Q: Which surface does this nanobody cover on its target, a plasmid stabilization protein from Verrucomicrobiota?

Target: MISWHIHPAAEDELEAALEHYLGIDPELAHSFDEHYKRCRGDICKEPLLFNIRRSNTRRINLTPRFGEYYIAYMIWQEKLVILAIAHAKRRPYYWRKRIEEAREMF

Starting nanobody: EVQLVESGGGLVQAGGSLRLFCAASGFHVAIRTIAWLRQAPGKRREWVADIDMYGKTDYADSVKDRFTISRDNAKNTVSLQMNSLKPEDTAIYFCARLHFAATPDERYLDSAYDYWGQGTQVTVSS

Predicted structure:
Amino acid sequence: MISWHIHPAAEDELEAALEHYLGIDPELAHSFDEHYKRCRGDICKEPLLFNIRRSNTRRINLTPRFGEYYIAYMIWQEKLVILAIAHAKRRPYYWRKRIEEAREMF
Amino acid sequence: EVQLVESGGGLVQAGGSLRLFCAASGFHVAIRTIAWLRQAPGKRREWVADIDMYGKTDYADSVKDRFTISRDNAKNTVSLQMNSLKPEDTAIYFCARLHFAATPDERYLDSAYDYWGQGTQVTVSS
């Protein structure tokens, strides 16, 4: 099980999603956080489970309940680096610049 | 802009009670972990208590059963009820927001917190 790190912009996206669901129903905010943490744990346990996509990045959707969101991540220097907590309706790879930023941070 | 502002500090006799408040702005306390830490004269800052987004609370052994942390989501505040105060509780008390990235092991480290209040003085006389 490898360690994880999160890009500051991805942290902002997590907070924004939690605020969104808090405004609807606090139980949805709790459930979103639980899905995020479970999926984060799954990819730390099996970093290579999901296929490599563009720029050596990977993703996991927050199924079953929040499948329109995904964690975008990469393996960098034997660490899991979370690049985005992204809604699937956003332009694909809008977080691409975070790859280089994260390599300088972590 | 994220801000945390402590209030409610003061002078109290040993065995007395005091309630501290942490008013948050720029974010919702309901989706973050907020902690109280304290720094006695000549000592390092120490973790006292925290409350997570689920409402789960945790306490340092030295304050357990005497201090109660609570959250008011409508007022966006976190409070610390301090009962049975002792002279060794004398310190500047800070509220702080835990990074989303911090682990439970890191709660004791100043670097685990991304925003701090200015602190409020609590003085317990014998």

A: It covers a mostly helical face where acidic side chains surround leucines, with a strand tryptophan alongside. Residues are numbered sequentially along each chain, without an antibody scheme. All structures and effects here are computed predictions, untested by experiment.

Q: Does Y54E, in CDR2, make a better or a worse binder?

A: A far worse one, by prediction. Binder Tyr54 lies against target His30, Asp33 and Glu34, hydrogen-bonding to Asp33 and the His30 backbone. With glutamate, no reliable pose emerges, plausibly because it removes the ring and puts negative charge beside two acids.

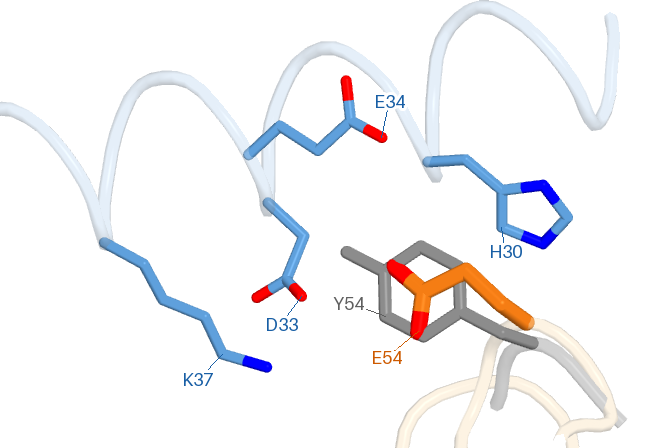
Y54E, with the old side chain gray, the new one orange, and target His30, Asp33 and Glu34 blue. The close-ups each come from a single predicted structure, whose polar contacts are dashed; the text counts only contacts that most of the models share.

Q: What does R32M, in CDR1, do to affinity?

A: Predicted affinity drops sharply. Binder Arg32 forms a salt bridge with target Glu15, which neutral methionine cannot replace. The binding arrangement becomes uncertain, suggesting that this charge pair anchors it.

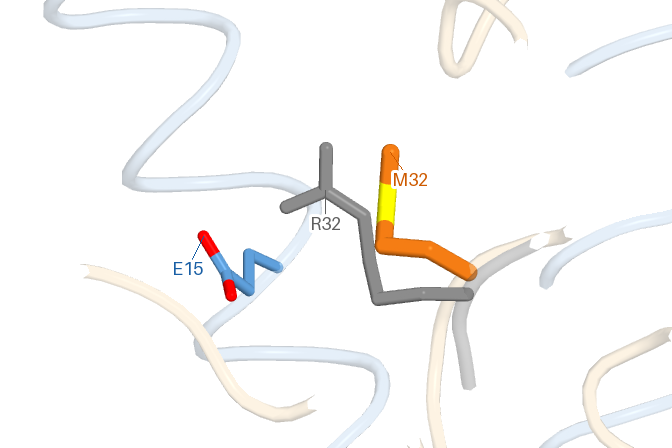
R32M beside target Glu15.

Q: How would you describe the impact of R97S, in CDR3?

A: Strongly negative, the model predicts. Binder Arg97 also pairs with target Glu15. Serine is short and uncharged, and this candidate has no convincing pose, so one arginine there appears insufficient.

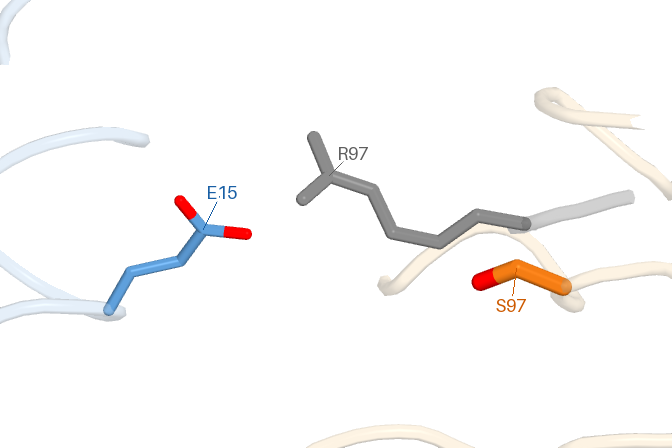
R97S beside target Glu15.

Q: Is F100Y, in CDR3, deleterious to binding?

A: Yes, it is predicted to be. Binder Phe100 rests on target Glu11, Leu14, Glu15 and Leu18. Tyrosine keeps the leucines and hydrogen-bonds to target Asp33, but loses both glutamates. Accommodating the hydroxyl may shift the ring unfavorably.

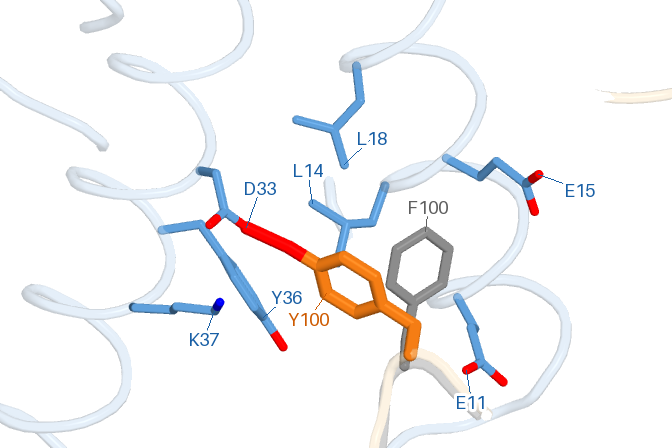
F100Y among target Glu11, Leu14, Glu15, Leu18 and Asp33.

Q: Is the binder better or worse with F100D?

A: Much worse in the model, with no dependable placement on the target. Aspartate probably fails twice over, removing the ring that covers the target leucines and bringing like charge toward target Glu11 and Glu15.

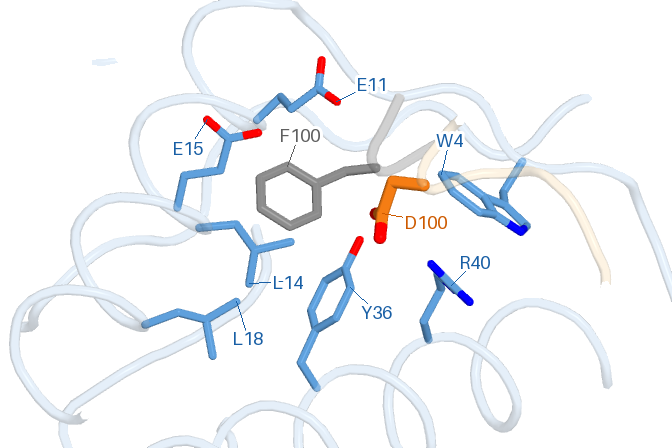
F100D among target Glu11, Leu14, Glu15 and Leu18.

Q: Evaluate the effect of F100S on affinity.

A: Computed affinity decreases. Serine hydrogen-bonds to target Glu11 but gives up the ring's packing. The disturbance seems to spread: binder Arg97 loses its salt bridge, binder Tyr54 its bond to the target His30 backbone, and binder Ile31 its contact with target Leu22.

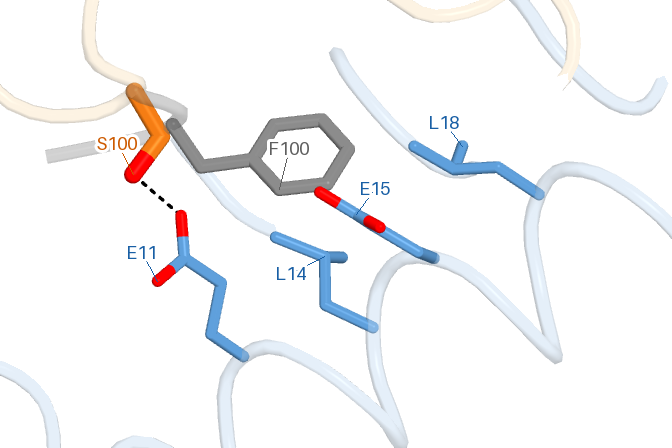
F100S with target Glu11, Leu14, Glu15 and Leu18.

Q: What impact does F100Q have on binding?

A: A negative one is expected. Glutamine reaches target Glu11 and Leu14 but not Glu15 or Leu18, and the same binder Arg97 and Tyr54 bonds disappear. A polar amide seems a poor match for this leucine patch.

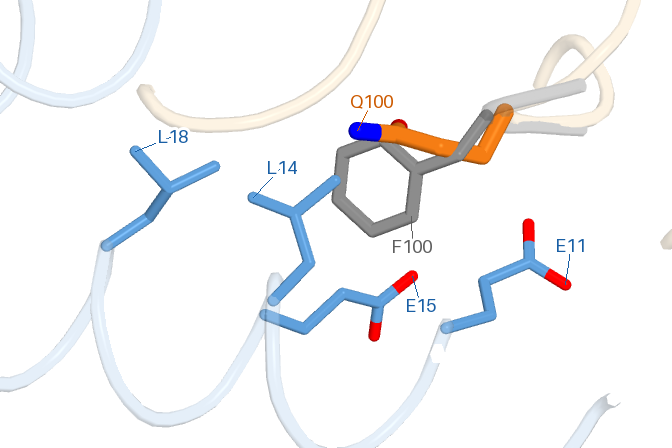
F100Q near target Glu11, Leu14, Glu15 and Leu18.

Q: Does Y54R harm binding?

A: Yes, severely, according to the prediction. Arginine keeps the target His30 contacts and forms a salt bridge with target Glu34, while binder Met53 gains target Ala29. Those contacts hardly explain so large a drop, though losing the ring and its interactions with target Asp33 may matter.

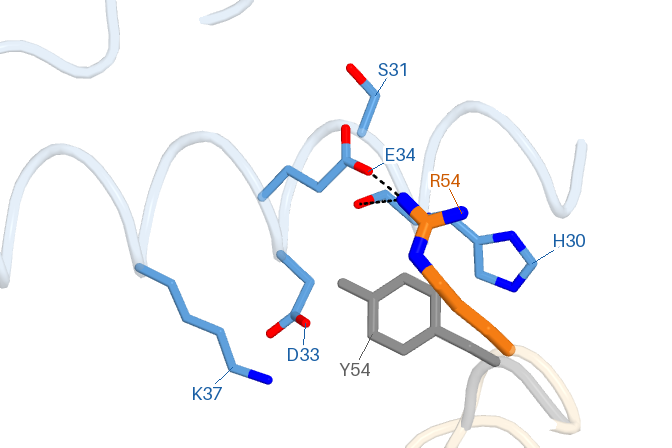
Y54R beside target His30, Asp33 and Glu34.

Q: Does M53H, in CDR2, improve or worsen the binder?

A: It is predicted to worsen it greatly. Binder Met53 nestles against target His30 and Asp33, and its backbone hydrogen-bonds to His30. Histidine yields no trustworthy pose; perhaps a polar ring cannot stand in for a flexible, nonpolar chain.

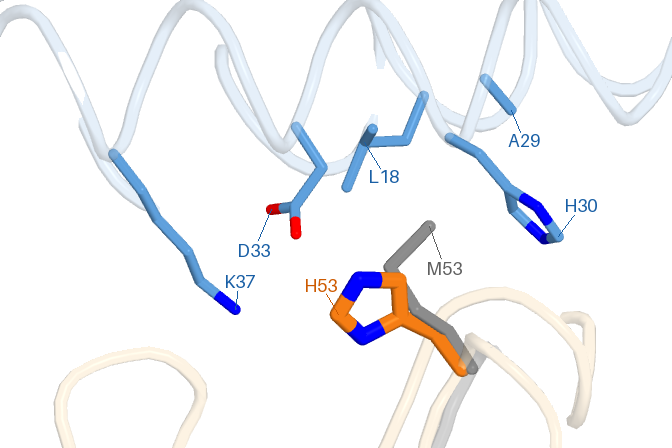
M53H, overlaid on the earlier design's pose, near target Ala29, His30 and Asp33.

Q: How does affinity respond to F100L?

A: Predicted affinity increases, making this the best design so far, and later candidates carry it. Leucine retains target Glu11, Leu14 and Glu15, drops Leu18, and adds a backbone hydrogen bond to Glu11. Binder His28 gains a hydrogen bond to target Glu19, binder Thr103 replaces Ala101 against target Trp4, and binder Ile31 leaves target Glu15. A smaller side chain that remains hydrophobic may let the loop settle better.

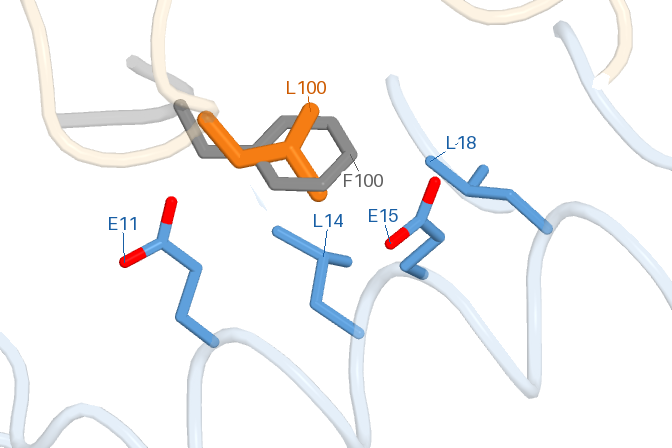
F100L among target Glu11, Leu14, Glu15 and Leu18.

Q: How would you rate the impact of R97N?

A: Very negative, as modelled. Asparagine loses the salt bridge to target Glu15 and makes no lasting contact, while target Trp4 passes from binder Thr103 back to Ala101. As with serine, the missing reach and charge are the likely cause.

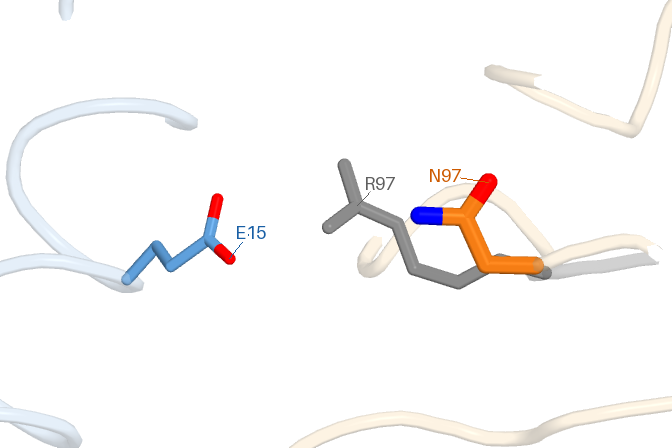
R97N beside target Glu15.

Q: Is H99R, in CDR3, deleterious?

A: No, it is predicted to be advantageous, and joins F100L in the best design so far. Binder His99 hydrogen-bonds to target Glu11, whereas arginine only grazes it, so direct contacts do not explain the gain. Binder Leu100 now reaches target Leu18, which may help, as may positive charge near an acidic surface.

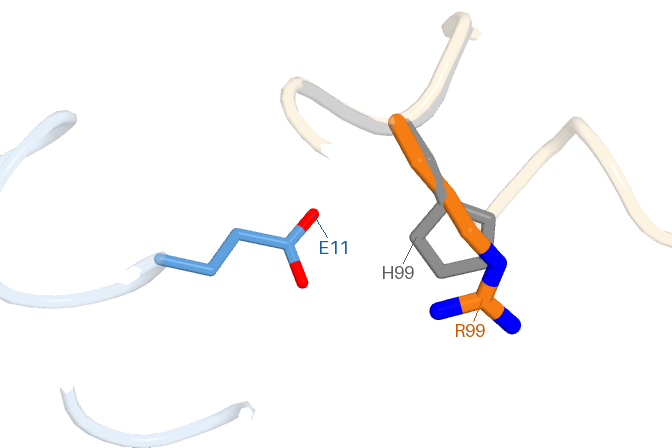
H99R beside target Glu11.

Q: Does A101M, in CDR3, give a better or a worse binder?

A: A worse one, by prediction. Binder Ala101 hydrogen-bonds through its backbone to target Glu11. Methionine instead spreads over target Trp4, Ile6, Glu11, Leu14 and Tyr36. Binder Leu100 loses its own Glu11 bond and its Leu18 contact, and binder Thr103 leaves Trp4. The added bulk apparently unseats the loop.

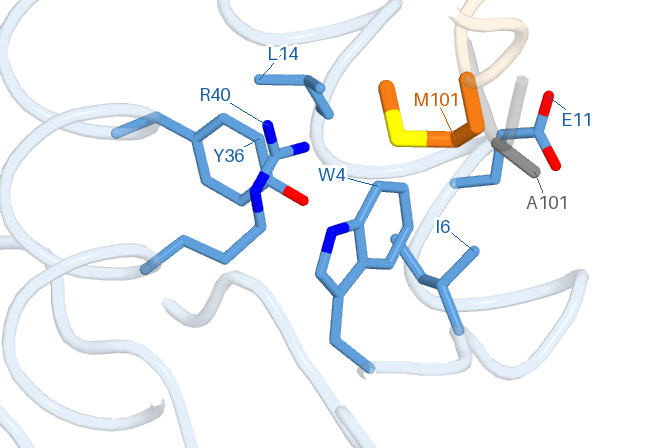
A101M among target Trp4, Ile6, Glu11, Leu14 and Tyr36.

Q: Evaluate the effect of F27H, in CDR1, on affinity.

A: Modelled affinity decreases. Binder Phe27 merely brushes target Glu15 and Glu19, and histidine holds no stable contact. Yet binder His28 loses its hydrogen bonds to Glu19, and binder Leu100 leaves target Leu18. Phenylalanine may work indirectly by supporting the loop's shape.

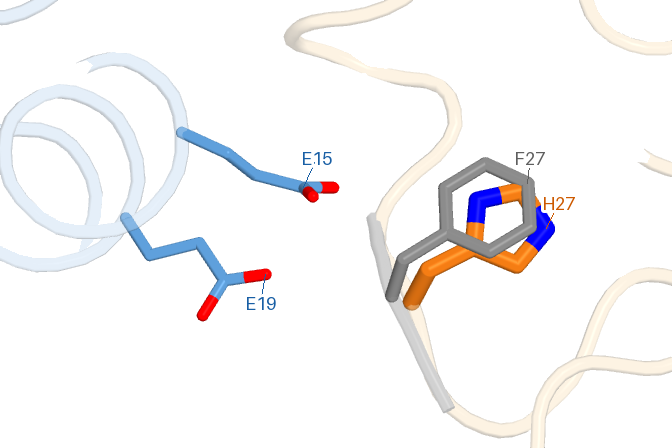
F27H near target Glu15 and Glu19.

Q: What is the impact of A101P on binding?

A: Heavily negative, the model suggests. Proline touches target Trp4, Ile6 and Glu11, but lacks the amide hydrogen that alanine can donate to Glu11. Binder Leu100 and His28 also lose their backbone bonds to the target, and binder Thr103 leaves Trp4. Again, extra packing seems not to repay lost backbone bonds.

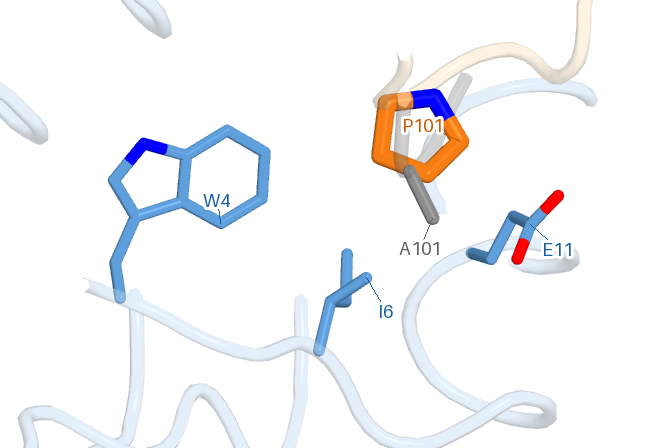
A101P beside target Trp4, Ile6 and Glu11.

Q: Is M53K detrimental to binding?

A: Yes, the predicted loss is large. Methionine's fit against target His30 and Asp33 gives way to an unresolved pose, although lysine might seem a natural partner for aspartate. Together with histidine, this suggests that the position prefers a nonpolar side chain.

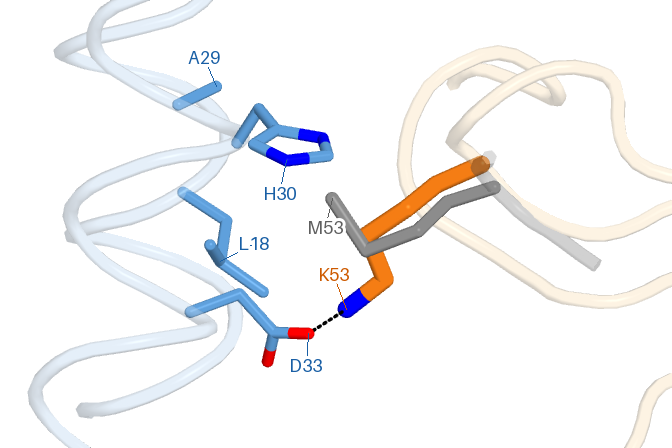
M53K near target Leu18, Ala29, His30 and Asp33.

Q: Which design comes out best overall?

A: The one carrying F100L and H99R. Its interface is modelled with confidence, and it is predicted to bind far better than the starting nanobody.

Its sequence: EVQLVESGGGLVQAGGSLRLFCAASGFHVAIRTIAWLRQAPGKRREWVADIDMYGKTDYADSVKDRFTISRDNAKNTVSLQMNSLKPEDTAIYFCARLRLAATPDERYLDSAYDYWGQGTQVTVSS

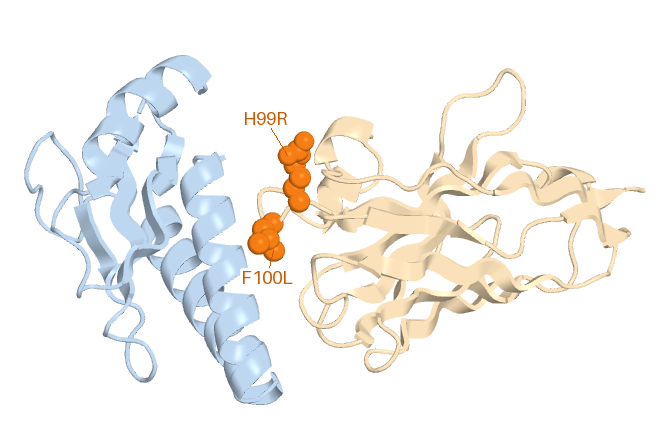
The whole final complex, with the target pale blue, the binder pale orange, and the F100L and H99R side chains as orange spheres.

Q: What does this target want from a binder?

A: The predictions favor arginines at binder positions 32 and 97, both paired with target Glu15, and another at 99 near target Glu11. They favor hydrophobic cover for the target's leucines: binder Leu100 over Leu14 and Leu18, and binder Ile31 over Leu18 and Leu22. A small residue at binder position 101 appears to let the CDR3 backbone bond to target Glu11. Binder Met53 and Tyr54 suit the patch around target His30 and Asp33, while binder His28, perhaps braced by Phe27, holds target Glu19.

They disfavor removing either salt bridge, or giving the binder polar side chains at 53 or 100, charge at 54, or bulk or proline at 101. Although the surface is acidic, added positive charge is expected to hurt where it replaces a well-fitted methionine or tyrosine.